The site on UPF0473 protein GXX53_01210, from a Tissierellia bacterium, poses a mixed chemical problem: an aspartate-rich turn lies beside strands bearing a lysine and nonpolar side chains. An antibody Fv must accommodate both charge and grease within one footprint. All structures and binding outcomes here are computed predictions, not measurements.

Target sequence: MRDKIVLLDEMGNEVEFEVVMKFGLDDSDYAVLLPVDDLENEMFLRFEIDENGKPILVPLDEYDKEYEVVKETYEEFKRERLQ

Starting Fv: VH: DVQLQESGPSLVKPSQTLSLTCSVTGDSVTSRAWSWIRKFPGNRLEYMGYVRRDGELYYNPSLKSRISITRDTSKNQYYLDLNSVTTEDTATYYCANRRGEYWGQGTLVTVSA VL: DIVLTQSPATLSVTPGNSVSLSCRASQSELLLIHWYQQKSHESPRLLIKYDDIRASGIPSRFRGRGRGTRFRLSINSVETEDFGMYFCQQRLVGQHTFGGGTKLEIK

This is the structural model for those sequences.
Amino acid sequence: MRDKIVLLDEMGNEVEFEVVMKFGLDDSDYAVLLPVDDLENEMFLRFEIDENGKPILVPLDEYDKEYEVVKETYEEFKRERLQ
Amino acid sequence: DVQLQESGPSLVKPSQTLSLTCSVTGDSVTSRAWSWIRKFPGNRLEYMGYVRRDGELYYNPSLKSRISITRDTSKNQYYLDLNSVTTEDTATYYCANRRGEYWGQGTLVTVSA
Amino acid sequence: DIVLTQSPATLSVTPGNSVSLSCRASQSELLLIHWYQQKSHESPRLLIKYDDIRASGIPSRFRGRGRGTRFRLSINSVETEDFGMYFCQQRLVGQHTFGGGTKLEIK
């Protein structure tokens, strides 16, 4: 059973996600979330600190090179699980 | 194959600066994030800080005023400086990559008059 | 600040039996728990990363699991080479801490 997390959308509504995967690259740690009601749209997020020192998840910008690296890493892990 | 080796003095006097070097082989010092960790007598581990590939730093808040981590790309090394040491800084010091996959052998530093 | 409490402090086991080591976080917010083994006169060795992913080269008898604030390291059929210290770690930007460790020793 996967952990679940609740995030707020732009309107302030609670949206529930499944935590599909967590992993790190050299500089940062990441999470892959899947909305519980939308099994086709993985979200890729980076762990960051807010201004109060608390860890938060921040969505990656899909136009950044970092997004593609994180997405490819996730796909590699997925392929390893299917084997 | 990535290998890490700590070097530096084994004895440092109180109030001085503890300075250690980690030599990196099998990878570039700029291709990974690198950290320092120490183990006190009694088997307590403390994460001290790391330097990211882009040069940005994280320091443990308990050490923030005393710690400095730097790199030298030409020597493929990174360094720990810990200022104003006391006997409570006596520990085995390890270099490691941020994700904890590669560790040096550790070096014991004793702080004593 | 987050505190990781490991229990028991010492666990005695006969080789071939299975054990479970506990790590409890003081807070239930975002947690990324890793597990290390450290034998006498050796450096720490990463066993489990991100709660339940085995590190490269780690035997399948080592398994991590966790939920909420409670995390466990299981060792099925302990071998003589497994005795030593085990540490859990929260490693997240702004929150880097180790548990106090569990010593796994021969019964």

Numbering runs sequentially along each chain, and residues without a chain label are the target's. At the start, heavy-chain arginines surround the turn from D26 to D29, while the light chain covers K22 and the nonpolar F47, I49 and P55.

The first candidate changes heavy-chain Y to T at position 50, light-chain D to N at 51 and light-chain Q to E at 95. The tyrosine has no steady contact, the aspartate pairs with target K22, and the glutamine rests on P55. The variant is predicted to bind worse. The asparagine only grazes K22 and the glutamate leaves P55, so the lost salt bridge and packing may both contribute.

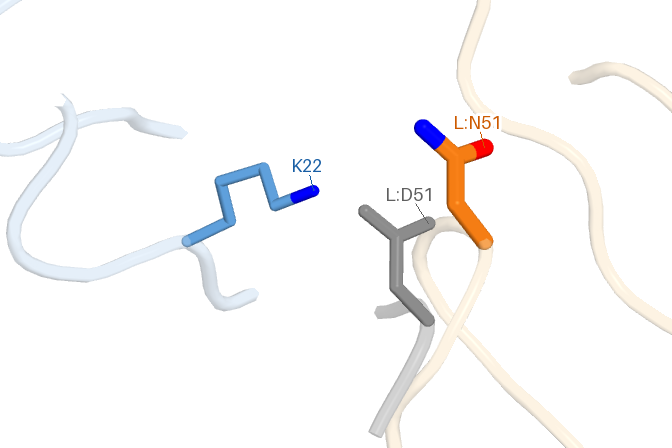
Light-chain D to N at 51 beside target K22, with the old side chain gray, the new one orange and the target blue. Dashes in these pictures mark polar contacts in a single prediction; some don't hold up in repeat predictions, and the text doesn't count them.

Next come heavy-chain R to N at 52 and light-chain I to Y at 53 and G to L at 94. The arginine contacts target D27 and S28; the others brush K22 and I49, respectively. Predicted binding holds. The S28 hydrogen bond goes, but the tyrosine reaches F77 and E80 and the leucine meets I49, perhaps an even trade.

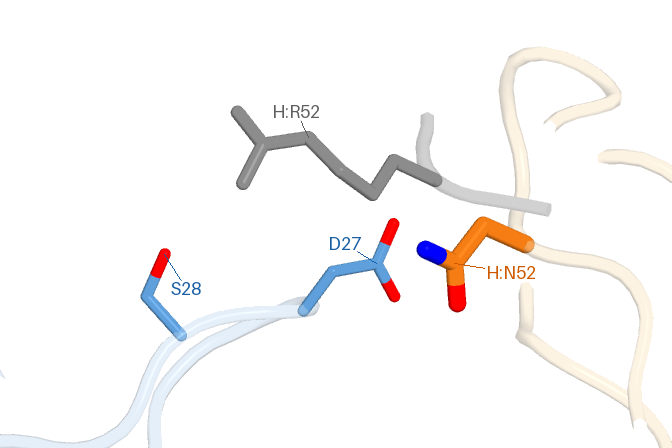
Heavy-chain R to N at 52, with target D27 and S28.

Light-chain L to R at 92, made alone, replaces a leucine lying against target F47 and P55. The prediction is a worse binder. Arginine keeps only P55, suggesting that in this setting the nonpolar contact with F47 is worth having.

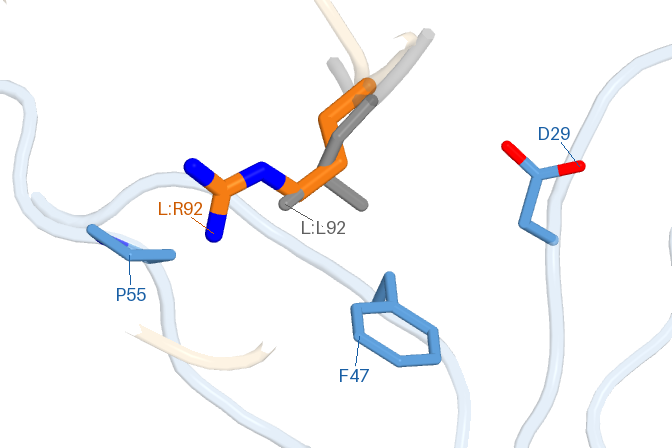
Light-chain L to R at 92, with target D29, F47 and P55.

Heavy-chain Y to T at 50 returns with light-chain Y to R at 50 and L to P at 92. The light-chain tyrosine spans target K22 to G24 and hydrogen-bonds to the G24 backbone and D29; the leucine covers F47 and P55. With these in place, the binder is expected to underperform the running best. Proline keeps the leucine's contacts and adds I49, but arginine loses both hydrogen bonds and brings positive charge near K22, a plausible cost.

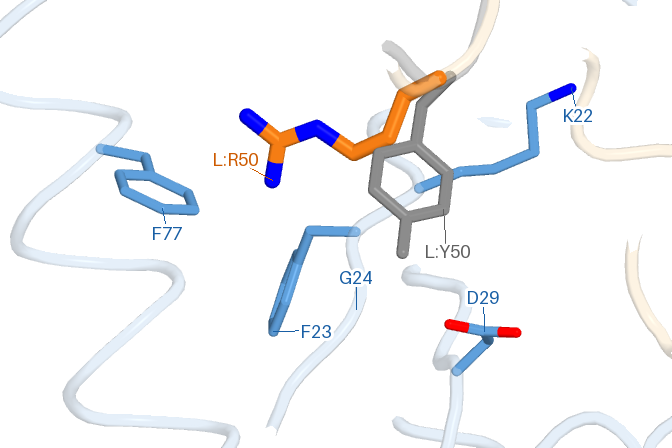
Light-chain Y to R at 50, with target K22, F23, G24, D29 and F77.

Another candidate takes heavy-chain R to H at both 52 and 99, and light-chain Y to N at 50. These arginines contact target D27 and S28, and G24 to D26, respectively, while the tyrosine bridges strand and turn. The substitutions are predicted to destabilize the complex. The histidines still touch the turn, but the salt bridge from heavy-chain 99 to D26 disappears. Asparagine retains only F23 and G24, probably being too short to replace the ring.

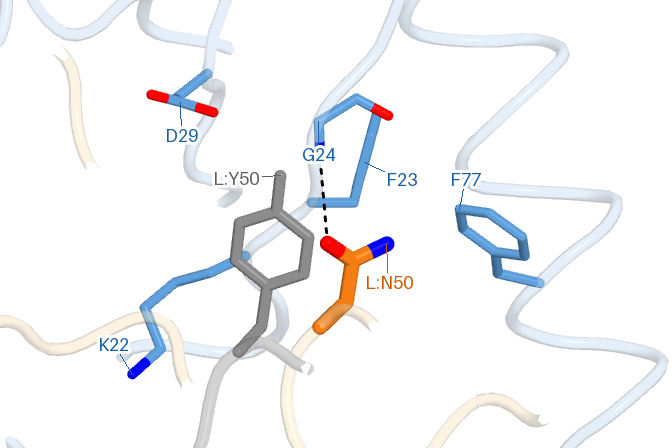
Light-chain Y to N at 50, with target K22, F23, G24, D29 and F77.

Three heavy-chain arginines change together: R to Y at 32, R to H at 53 and R to D at 99. All touch target D26, and the one at 53 also pairs with D27. In simulations, the variant binds about as favorably as the running best. Tyrosine skims D27, histidine hydrogen-bonds to it, and aspartate has no lasting contact. New backbone hydrogen bonds to D27 may compensate, but evidently not every arginine is needed.

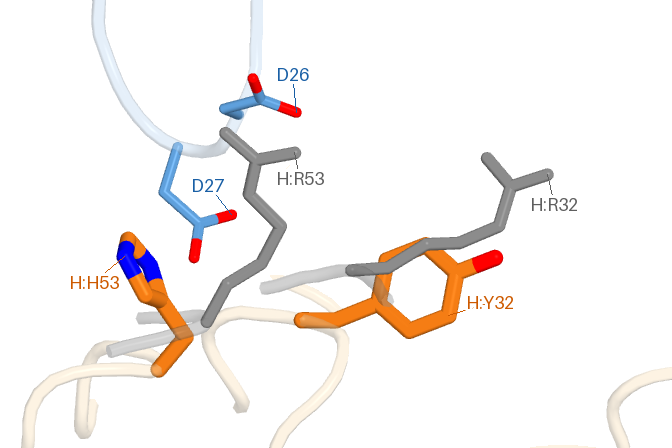
Heavy-chain R to H at 53 and R to Y at 32, with target D26 and D27.

In the light chain, L to I at 32 comes with V to G at 93 and G to E at 94. The leucine touches target K22, D29 and F47, the valine E48 and I49, and the glycine just reaches I49. This variant is predicted to bind better and becomes the running best. Isoleucine keeps D29 and F47, glutamate reaches G53, and heavy-chain R99 gains a salt bridge to D29. Glycine at 93 may let the loop settle differently, though no substitution can be credited alone.

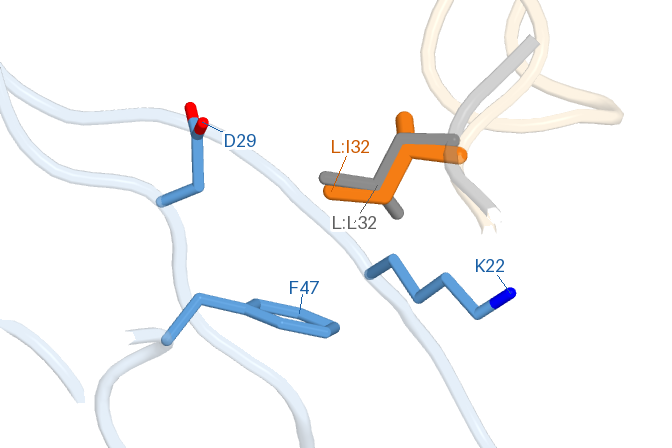
Light-chain L to I at 32, with target K22, D29 and F47.

Light-chain R to E at 91 reverses a charge that has no steady target contact. Modelled binding stays about level. The glutamate sits near the like-charged D29 without an apparent penalty.

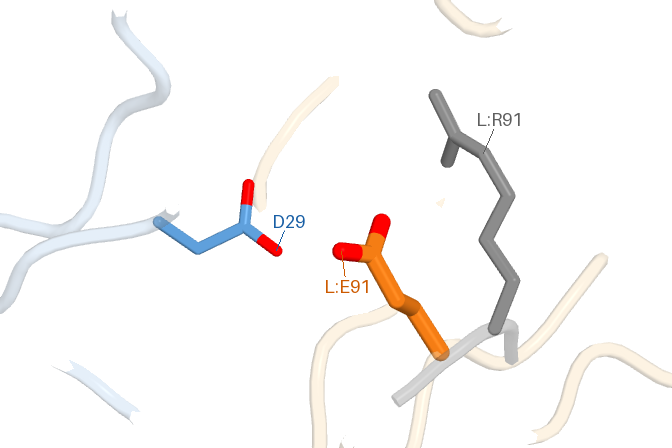
Light-chain R to E at 91, with target D29.

The next candidate combines light-chain L to S at 31, L to R at 92 and Q to L at 95. The first hydrogen-bonds to target K22 through backbone, the second covers F47 and P55, and the third now has no stable contact. The prediction is essentially no change in binding. Serine preserves the backbone bond and arginine again loses F47, perhaps offset as light-chain I53 meets F77 and light-chain E94 meets I49.

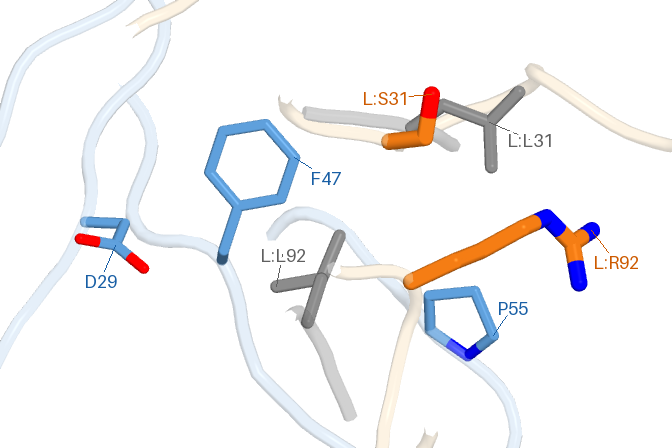
Light-chain L to R at 92 and L to S at 31, with target D29, F47 and P55.

The same substitutions at light-chain 31 and 92, replacing the leucines by K22 and on F47 and P55, now accompany heavy-chain A to G at 33, which lightly touches target D27. The binder is predicted to outbind the running best, and all three are carried forward. Serine and arginine behave as before, while heavy-chain R98 moves its salt bridge from D29 to D27. Removing the methyl may ease the fit around D27, although this candidate also differs from the previous one in keeping light-chain Q95.

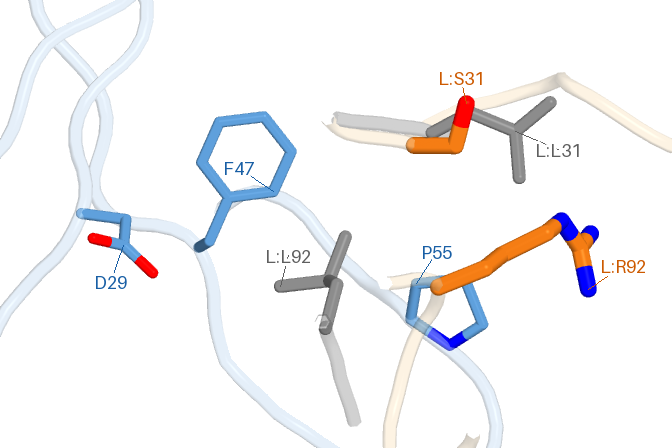
Light-chain L to R at 92 and L to S at 31, with target D29, F47 and P55.

Heavy-chain R to Y at 53 is then joined by light-chain E to I at 29 and D to Y at 52. The arginine grips target D26 and D27, the glutamate brushes P55, and the aspartate pairs with R81. The computed complex is greatly destabilized. No reliable pose emerges, so blaming the removal of salt-bridging side chains is only a guess.

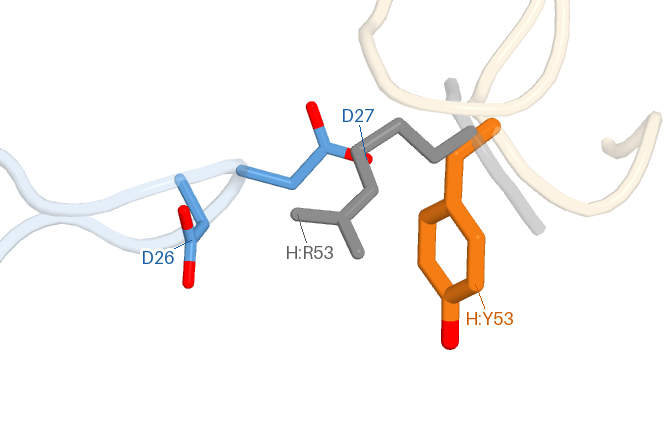
Heavy-chain R to Y at 53, laid onto the earlier design's pose, with target D26 and D27.

Another light-chain candidate has I to L at 32, R to I at 92 and E to G at 94. The outgoing residues touch, in order, target D29 and F47, P55, and I49 and G53. In simulations it binds far less favorably than the running best. Leucine adds K22 and isoleucine adds F47 and I49, yet glycine loses the packing and backbone hydrogen bond at G53, and light-chain R91 loses a salt bridge it had formed with D29. Extra nonpolar contact apparently cannot compensate.

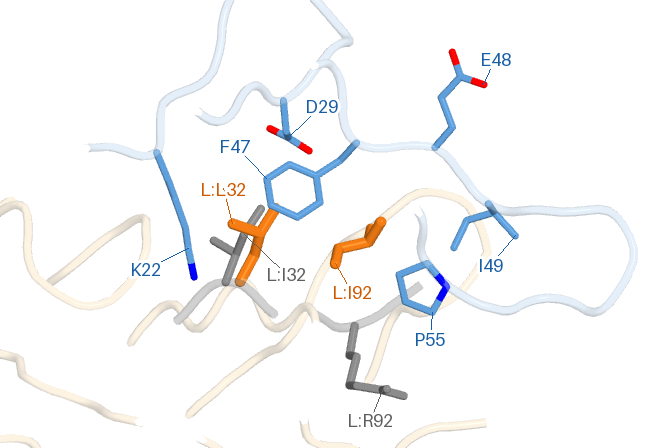
Light-chain I to L at 32 and R to I at 92, with target K22, D29, F47, E48, I49 and P55.

Heavy-chain D to R at 54 and R to T at 99 come with light-chain Y to W at 50. The aspartate grazes target D27, the arginine holds D26, S28 and D29, and the tyrosine covers K22 to G24 and D29. The variant is predicted to bind far worse. There is no trustworthy pose to interpret, though losing the arginine's charge and the tyrosine's hydroxyl could leave D29 poorly partnered.

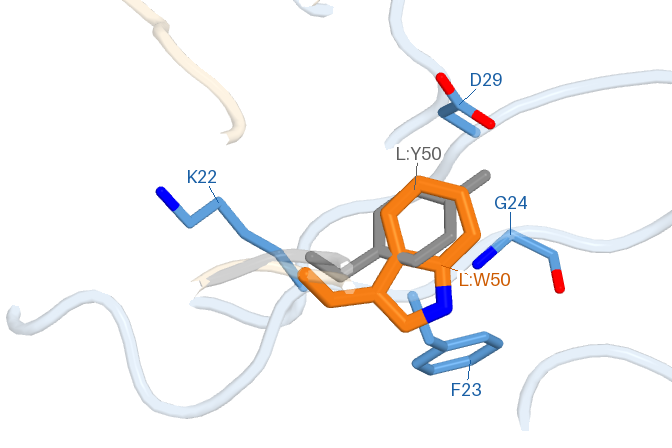
Light-chain Y to W at 50, with target K22, F23, G24 and D29.

Next are heavy-chain G to Y at 33, by target D27; light-chain D to Q at 51, paired with K22; and light-chain E to F at 94, on I49 and G53. Predicted binding worsens sharply. Phenylalanine preserves the glutamate's contacts, but glutamine gives up the K22 salt bridge. Tyrosine lies against D27 while heavy-chain R53 and R98 lose contacts there, which suggests crowding.

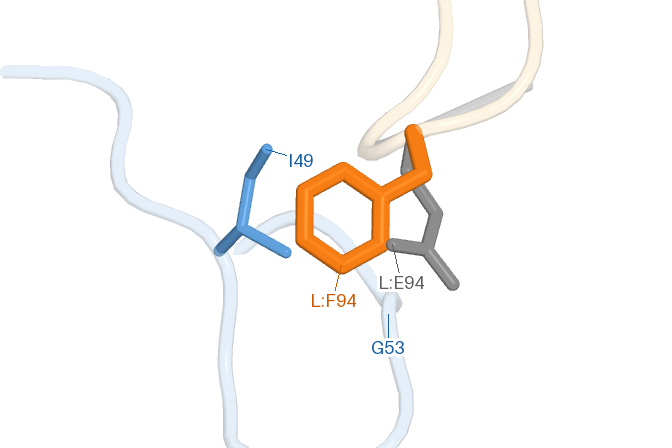
Light-chain E to F at 94, with target I49 and G53.

Light-chain R to E at 91 is tried alone again, the arginine now forming a salt bridge with target D29. The prediction is a better binder, which becomes the running best. The glutamate's position near D29 does not explain this. The benefit may be indirect, since heavy-chain R52 and D54 gain a salt bridge and a backbone hydrogen bond to D27, respectively. Its earlier neutrality shows that the effect depends on context.

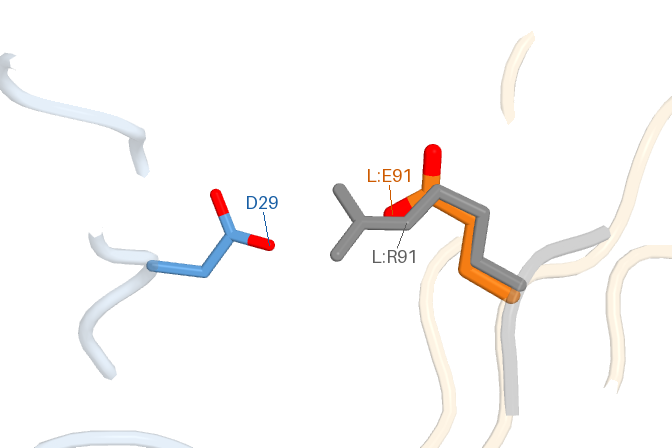
Light-chain R to E at 91, with target D29.

Light-chain S to L at 31, E to R at 91 and Q to Y at 95 follow. The serine bonds to target K22 through backbone, the glutamate lies near D29, and the glutamine has no steady partner. With these in place, the binder is predicted to fall far short of the running best. Leucine keeps the backbone bond, but neither arginine nor tyrosine engages the target. The newly gained heavy-chain bonds to D27 vanish, consistent with an indirect role for the glutamate.

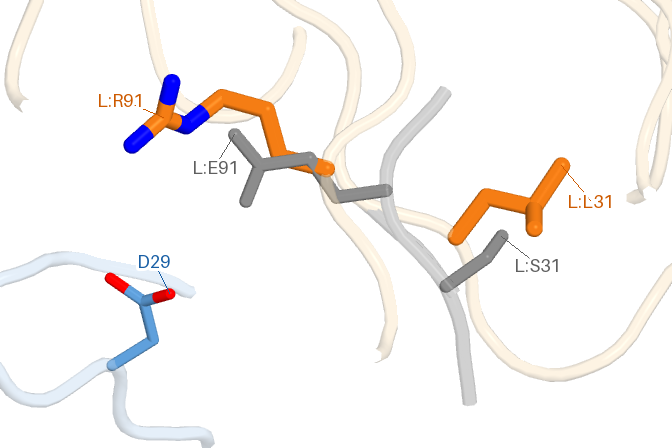
Light-chain S to L at 31 and E to R at 91, with target D29.

The best design overall carries heavy-chain G33 and light-chain S31, I32, E91, R92, G93 and E94. Its modelled interface is confident, and it is predicted to bind far better than the start.

Final Fv: VH: DVQLQESGPSLVKPSQTLSLTCSVTGDSVTSRGWSWIRKFPGNRLEYMGYVRRDGELYYNPSLKSRISITRDTSKNQYYLDLNSVTTEDTATYYCANRRGEYWGQGTLVTVSA VL: DIVLTQSPATLSVTPGNSVSLSCRASQSELSIIHWYQQKSHESPRLLIKYDDIRASGIPSRFRGRGRGTRFRLSINSVETEDFGMYFCQQERGEQHTFGGGTKLEIK

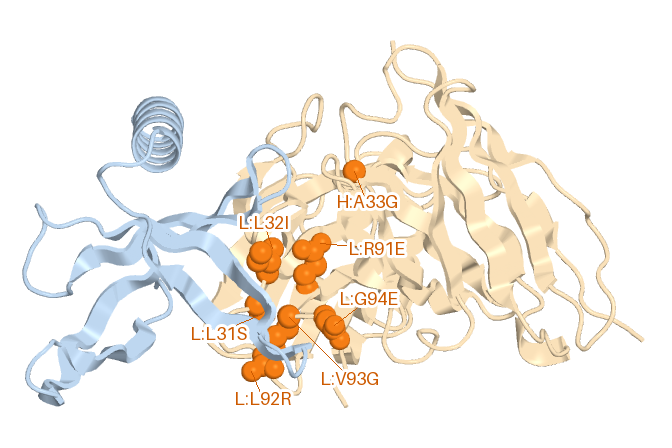
The whole final complex, with the target pale blue, the binder pale orange and side chains that differ from the start as orange spheres.

For the acidic turn, the predictions favor arginines at heavy-chain 52, 53, 98 and 99, though some can be exchanged, with glycine at heavy-chain 33 leaving room by target D27. They favor tyrosine at light-chain 50 across K22 to G24 and D29, and aspartates at light-chain 51 and 52 facing K22 and R81. The nonpolar surface suits aliphatic residues at light-chain 30, 32 and 53, while light-chain E94 lies on I49 and bonds to G53 through backbone. Light-chain E91 and R92 earn their places only in the right surroundings.

The predictions argue against bulk at heavy-chain 33, neutralizing light-chain D51, replacing light-chain Y50 and reverting light-chain 94 to glycine, though each was tested only alongside other substitutions. Neither added nonpolar contact nor simple charge matching is a safe guide here.